The target is small ribosomal subunit protein bS16 from the Microgenomates group.

Target sequence: MSVRIRLKRVGKKDRATYRIIAIDKREKRDGKALDTIGFYDPTLNPNKVQFDQKKLDRWVSHGAIISDSVRQIIKA

Starting binder sequence: GLEEFKALLSDEEKKVYDAVKAVANGKMSKADFKKVVPIIVDFMKETKVKDPDEVSSKQIQSFLDRVQKNAPGVSRSTAKHALIVALADND

The two are predicted to dock like this:
């Protein structure tokens, strides 16, 4: 099983908000997440990023790969 | 205006417009928004990246350099989040 940390859209049509999720690489974008790590709201000023660092570290220590897009939004 | 600009876009490009508009609100001018949307669309066509899972940090940096050159009023942070949202919202 190859796990990716990536974004999943969860907001309404005119309000794009996202969960940061752990998911099997082979699952489609709207596929079932293994875990929810955080939340991203790009519509706010400044952008809102909240995530559980302990969960993220745990997944990464077990081989999960963070997508570069997620890396860019969690980099302060 | 923006309505006329949007009317010239394909359905796929309109998705980029809609996604970026939410990020752009209060963060870039209408003029800069009209510049940034085509740059994102061109990026997606040139790289063939349609999924945020497939974009690299190097590609993101190249995109940001292009925005800085063509729309210098747009901060790198705003441009970065606009690209990520456009890719993440693209189905």
């Amino acid at each position: 099983m190859s796990v990716r940390i990536r974004l999943k859209r969860v907001g309404k049509k005119d309000r794009a908000t996202y969960r940061i999720i752990a998911i099997d690489k082979r699952e489609k974008r709207d596929g079932k997440a293994l875990d929810t790590i955080g939340f991203y709201d790009p519509t706010l000023n400044p952008n809102k990023v909240q995530f559980d660092q302990k969960k993220l570290d745990r997944w990464v220590s077990h081989g999960a790969i963070i997508s570069d897009s997620v890396r860019q939004i969690i980099k302060a | 205006g923006l309505e006329e600009f949007k009317a010239l876009l394909s359905d796929e490009e309109k998705k980029v417009y809609d996604a970026v508009k939410a990020v752009a609100n209060g963060k870039m001018s209408k003029a800069d928004f009209k510049k940034v949307v085509p740059i994102i669309v061109d990026f997606m066509k040139e790289t063939k990246v349609k999924d945020p899972d497939e974009v690299s940090s190097k590609q993101i940096q190249s995109f940001l350099d292009r925005v800085q050159k063509n729309a210098p009023g747009v901060s790198r942070s705003t441009a970065k989040h606009a690209l990520i949202v456009a890719l993440a919202d693209n189905d």

All structures and changes in binding described here are computational predictions, not laboratory measurements.

## Variant 1: L64K and H81D

With L64K and H81D, the binder scores above the starting design. In binder helix 4, L64 has no stable contact, whereas the longer, polar lysine hydrogen-bonds to target Q72. In helix 5, D81 retains the histidine's hydrogen bonds to target Y40 and N47, while its packing shifts from target I73 to P42. Binder K27 and K80 lose hydrogen bonds to target N47 and the Q72 backbone, respectively. Either mutation could supply the gain, and both are carried forward in the new parent.

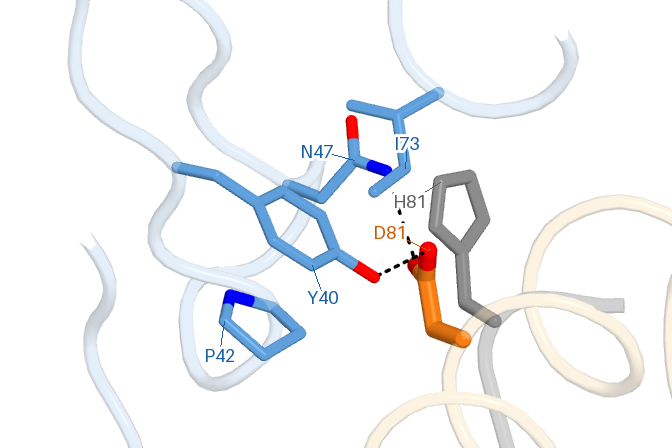
H81D beside target Y40, P42, N47 and I73, with the old side chain in gray, the new one in orange and target residues in blue. Each close-up shows one of several predicted models, with close polar atoms joined by dashes; the description keeps to bonds found in a majority of the models.

## Variant 2: D53E and D81Y

D53E with D81Y is predicted to be severely damaging. In the parent, binder loop residue D53 forms salt bridges with target R6 and R29, and D81 sits against target Y40, P42 and N47. Glutamate moves the first charge outward, and tyrosine replaces the second with a bulky ring. The variant cannot be placed reliably on the target, so its contacts offer no explanation.

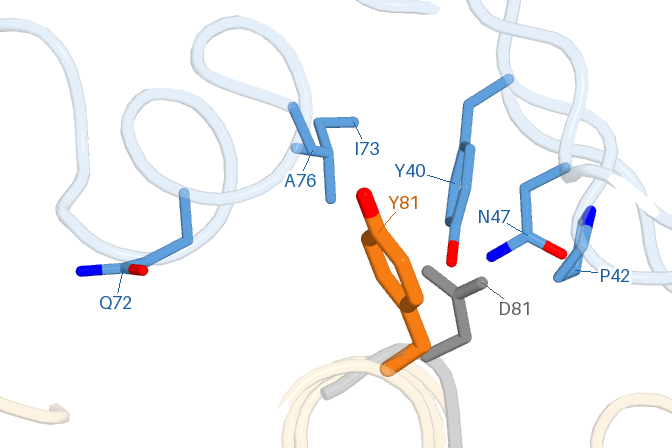
D81Y with target Y40, P42, N47 and I73.

## Variant 3: D51E and D81E

The D51E and D81E variant scores far below the parent. Each mutation preserves the charge and adds a methylene group, one at the binder loop's salt bridge to target R29, the other at the hydrogen bonds to target Y40 and N47. No dependable binding orientation emerges. Side-chain length may therefore matter at one or both sites.

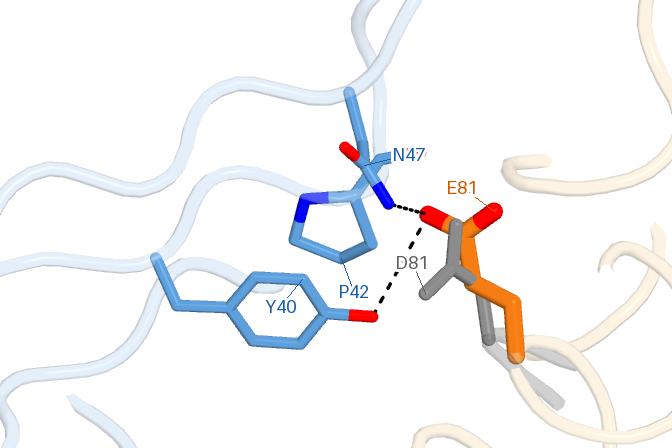
D81E with target Y40, P42 and N47.

## Variant 4: D81E and I84Y

Combining D81E with I84Y is expected to hurt binding greatly. The parent's I84, about a turn from D81 in helix 5, rests against target S69 and I73. Enlarging both residues could crowd this helix face, but the modelled complex is too uncertain to show it. D81E recurs here with a different partner, which casts suspicion on it without isolating its effect.

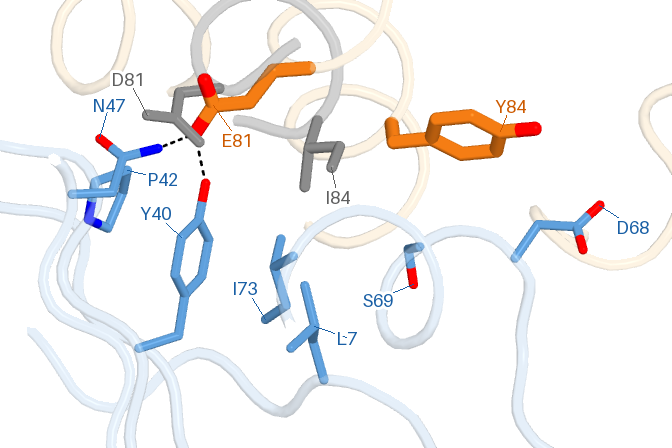
D81E and I84Y with target Y40, N47, S69 and I73.

## Variant 5: G26K and I60A

G26K and I60A together score well below the parent. The backbone of binder loop residue G26 hydrogen-bonds to target N45, a residue that lysine only grazes. In helix 4, shortening I60 to alanine removes most of its packing against target Q72. Binder S57 also loses its hydrogen bond to Q72 and its packing on target D68, and D81 no longer packs against target Y40. New contacts between binder D53 and target S67 apparently do not compensate.

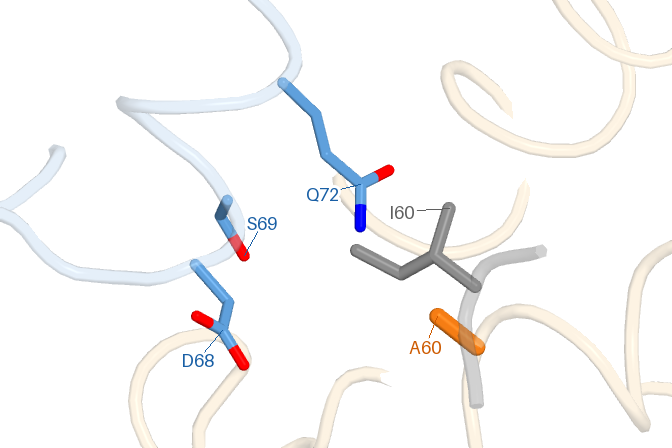
I60A with target D68, S69 and Q72.

## Variant 6: I60M and I84M

A large loss is predicted for I60M with I84M. Methionine is hydrophobic like isoleucine, but unbranched and more flexible. M60 makes little contact with target Q72, and M84 leaves target S69 and I73 to lie against Y40, its backbone hydrogen-bonding to Y18. Binder D53 gains hydrogen bonds, but V23, S57 and D81 lose packing. The rearrangement suggests that shape matters as well as hydrophobicity at one or both positions.

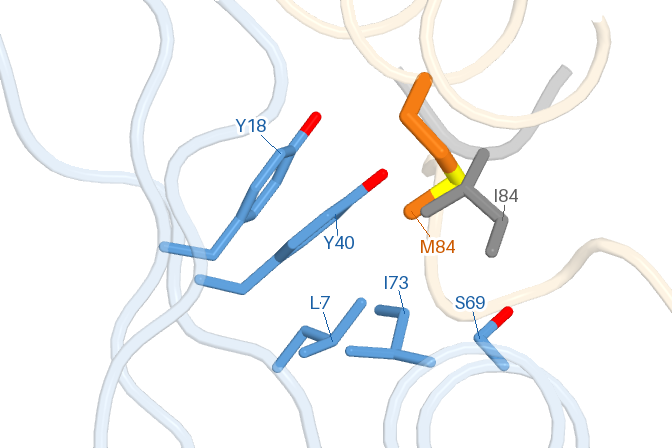
I84M with target Y18, Y40, S69 and I73.

## Variant 7: S56T and D89N

S56T with D89N is predicted to be advantageous. Binder loop position 56 only brushes target D68, whether serine or threonine. In helix 5, the D89 salt bridge to target R9 becomes a hydrogen bond from neutral N89, so a negative charge appears dispensable here. Elsewhere, binder N25 gains hydrogen bonds to target T43 and N45, while V23 loses its packing against target P42. The new loop contacts may contribute, although neither mutation can be credited alone. This variant becomes the parent.

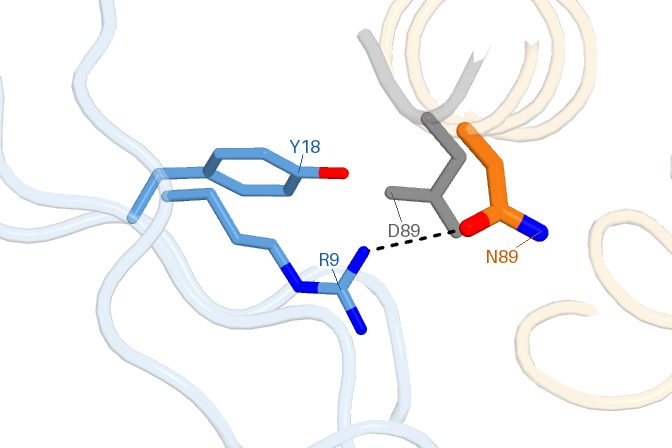
D89N with target R9 and Y18.

## Variant 8: K27Q and I60F

The variant carrying K27Q and I60F scores far below the parent. Binder loop residue K27 hydrogen-bonds to the backbone of target P42 and L44 and lies along N45, an arrangement suited to a long chain ending in an ammonium group. The shorter, neutral glutamine keeps only a marginal contact with N45. F60 packs against target S69 as well as Q72, but binder D53 loses its salt bridge to target R6, and S57 its packing against target D68.

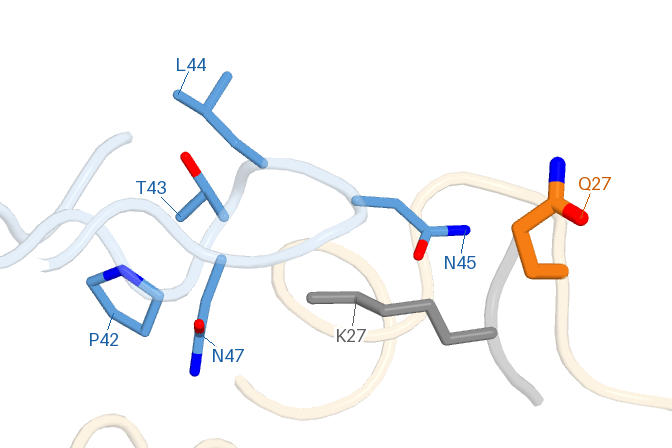
K27Q with target P42, L44 and N45.

## Variant 9: K15A and D81S

K15A with D81S is expected to be strongly damaging. Binder position 15, in helix 2, has no persistent target contact before or after. S81 still hydrogen-bonds to target Y40 and N47 but lacks the aspartate's packing against these residues and P42. Binder N25 also loses its hydrogen bonds to the target, though V23, K27 and V85 gain contacts. Hydrogen bonding alone thus seems insufficient at position 81, unless K15A acts indirectly through the binder's fold.

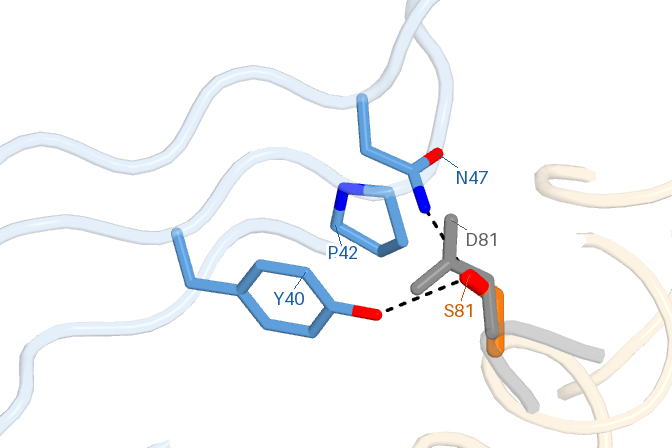
D81S with target Y40, P42 and N47.

## Variant 10: G26D and I84G

Introducing G26D and I84G is predicted to hurt substantially. G26, only lightly touching target N45 in this parent, gains a charged side chain that could restrict the binder loop. I84G removes the side chain that meets target S69 and I73 and places a poor helix former in helix 5. Both explanations are tentative because the variant has no well-defined placement on the target.

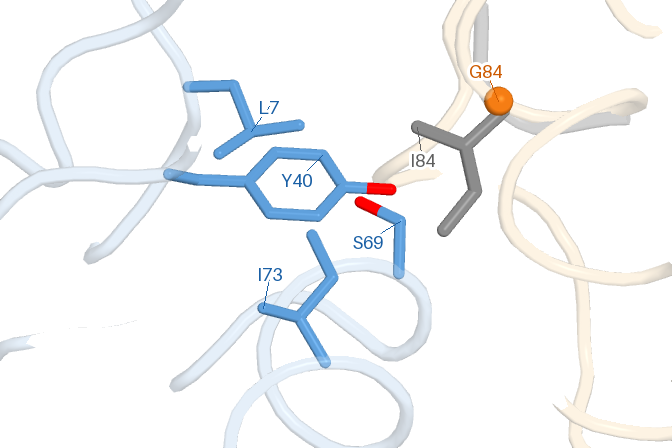
I84G with target L7, Y40, S69 and I73, the variant overlaid on the parent's pose.

## Variant 11: A22L and Q61N

A22L with Q61N scores above the parent. In binder helix 2, A22 makes only slight contact with target T43, whereas the larger leucine reaches target D14 and packs against it. In helix 4, N61 preserves the glutamine's hydrogen bond to target Q72 with a shorter side chain. Binder S57 loses a hydrogen bond to target D68. The added leucine packing is a plausible, though not isolated, source of the gain. Both mutations pass into the new parent.

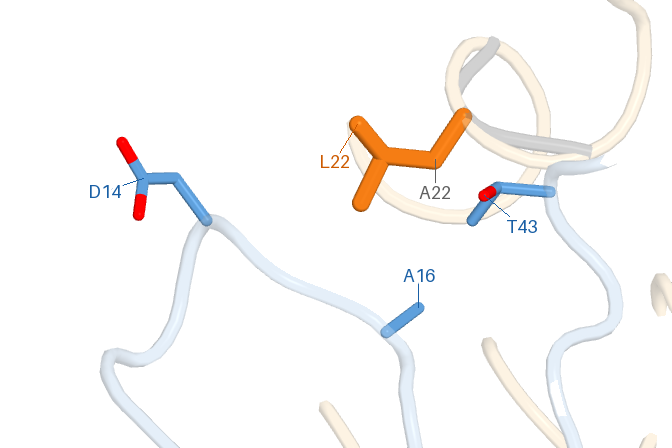
A22L with target D14, A16 and T43.

## Variant 12: D81Y and D91E

The pair D81Y and D91E is predicted to be highly damaging. Y81 packs against target Y40, N47 and I73 but makes none of the aspartate's hydrogen bonds. At the binder's C terminus, glutamate fails to keep the D91 salt bridge to target R29. Binder N25 and N61 also lose hydrogen bonds, while K27 and S57 gain some. Alongside D81S, this suggests that position 81 needs both packing and hydrogen bonding.

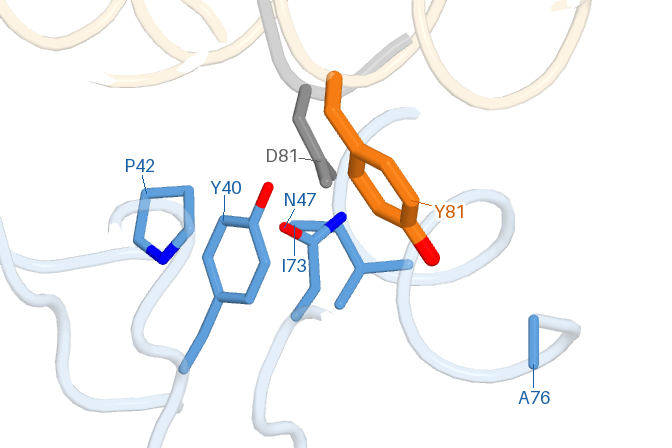
D81Y with target Y40, P42, N47 and I73.

## Variant 13: L22D and K27R

With L22D and K27R, the binder scores below the parent. D22 gives up the leucine's packing and places a negative charge near target D14, making only faint contact with it, R15 and T43. R27 keeps the hydrogen bond to the target P42 backbone but not to L44, perhaps because its planar guanidinium fits less well than an ammonium group. Binder N25 loses its hydrogen bonds to the target, while G26 gains one to target N45.

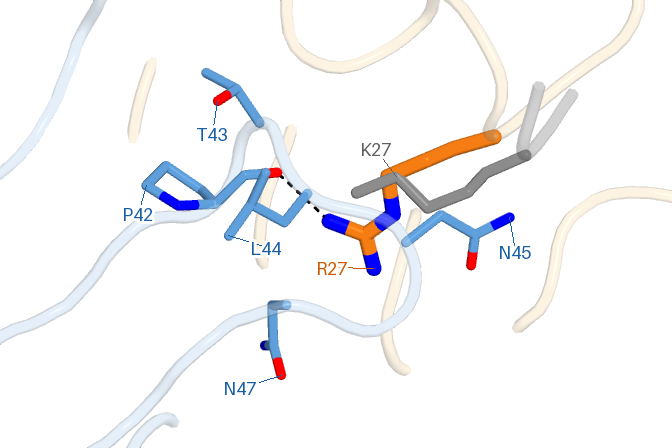
K27R with target P42, L44 and N45.

## Variant 14: V23F and K80Q

V23F with K80Q is expected to hurt considerably. In binder helix 2, phenylalanine packs against target P42, which V23 scarcely reaches. In helix 5, Q80 lies against target Q72 as the lysine does. These direct contacts do not explain the loss. Indirect changes may, since binder N25 loses its hydrogen bonds to target T43 and N45, and N61 its bond to Q72, although G26 and D53 form new ones.

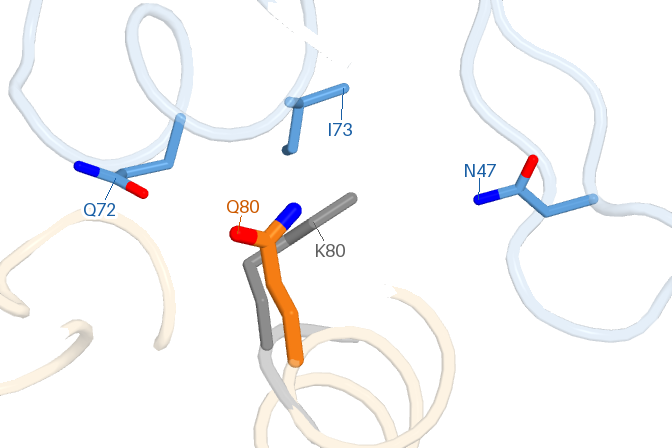
K80Q with target N47, Q72 and I73.

## Variant 15: K27R and I60F

K27R combined with I60F scores far below the parent. R27 again misses the backbone of target L44, and binder N25 loses its hydrogen bonds to the target. F60 spreads across target S69 and Q72, and, as in variant 8, binder D53 gains a hydrogen bond to target S67 while losing its salt bridge to R6. The repeated pattern suggests that the ring shifts this part of the binder.

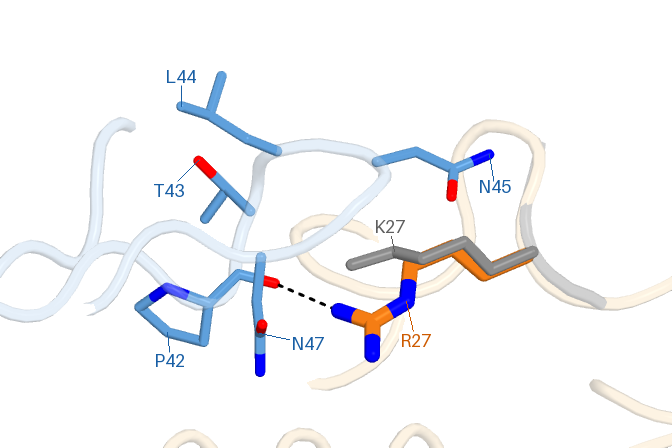
K27R with target P42, L44 and N45.

## Variant 16: K27M and I84Y

For K27M with I84Y, the predicted damage is severe. Methionine approximates the length of binder K27 but cannot donate its hydrogen bonds to the backbone of target P42 and L44. Tyrosine may be too large for the space I84 occupies against target S69 and I73. As in the earlier I84Y variant, no reliable complex is obtained, so both explanations remain inferences.

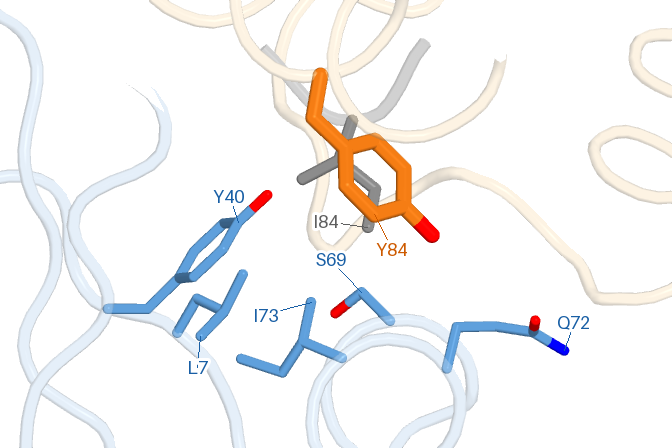
I84Y with target Y40, S69, Q72 and I73.

## Final design and target preferences

Variant 11 is the best design overall. It carries A22L, S56T, Q61N, L64K, H81D and D89N, scores far above the starting design and has a confidently predicted interface.

Final binder sequence: GLEEFKALLSDEEKKVYDAVKLVANGKMSKADFKKVVPIIVDFMKETKVKDPDEVTSKQINSFKDRVQKNAPGVSRSTAKDALIVALANND

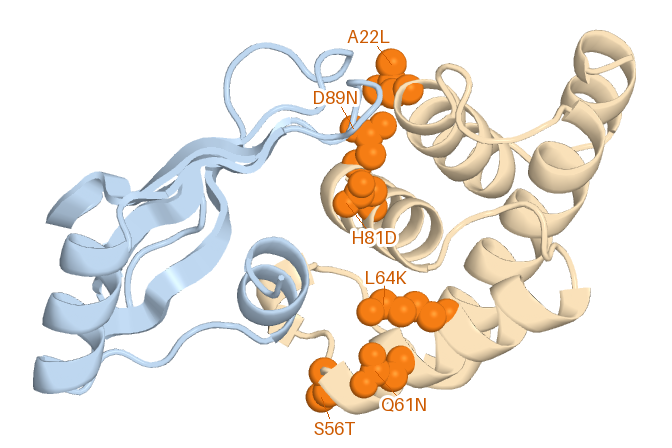
The final complex, with the target in pale blue, the binder in pale orange and side chains that differ from the start as orange spheres.

Because mutations come in pairs, preferences at single positions are inferred. Around target Y40 and the P42 to N47 loop, the predictions favor an aspartate at binder position 81 that both packs and hydrogen-bonds, lysine at 27 to reach the target backbone, and N25 beside G26. Around target D68 to I73, they favor branched isoleucines at binder positions 60 and 84, with polar S57, N61 and K64 hydrogen-bonding to target Q72.

The favored design also pairs binder D53 and D91 with target R6 and R29, and meets target R9 with a neutral asparagine at 89. Binder L22, V85 and A88 supply nonpolar packing against target D14, A16, P42 and Y18.

The predictions disfavor variants that lengthen the interface aspartates, put serine or tyrosine at 81, replace G26 or K27, or exchange I60 or I84 for smaller, unbranched or aromatic residues. Against this target, preserving charge or hydrophobicity appears insufficient unless side-chain length and shape also fit.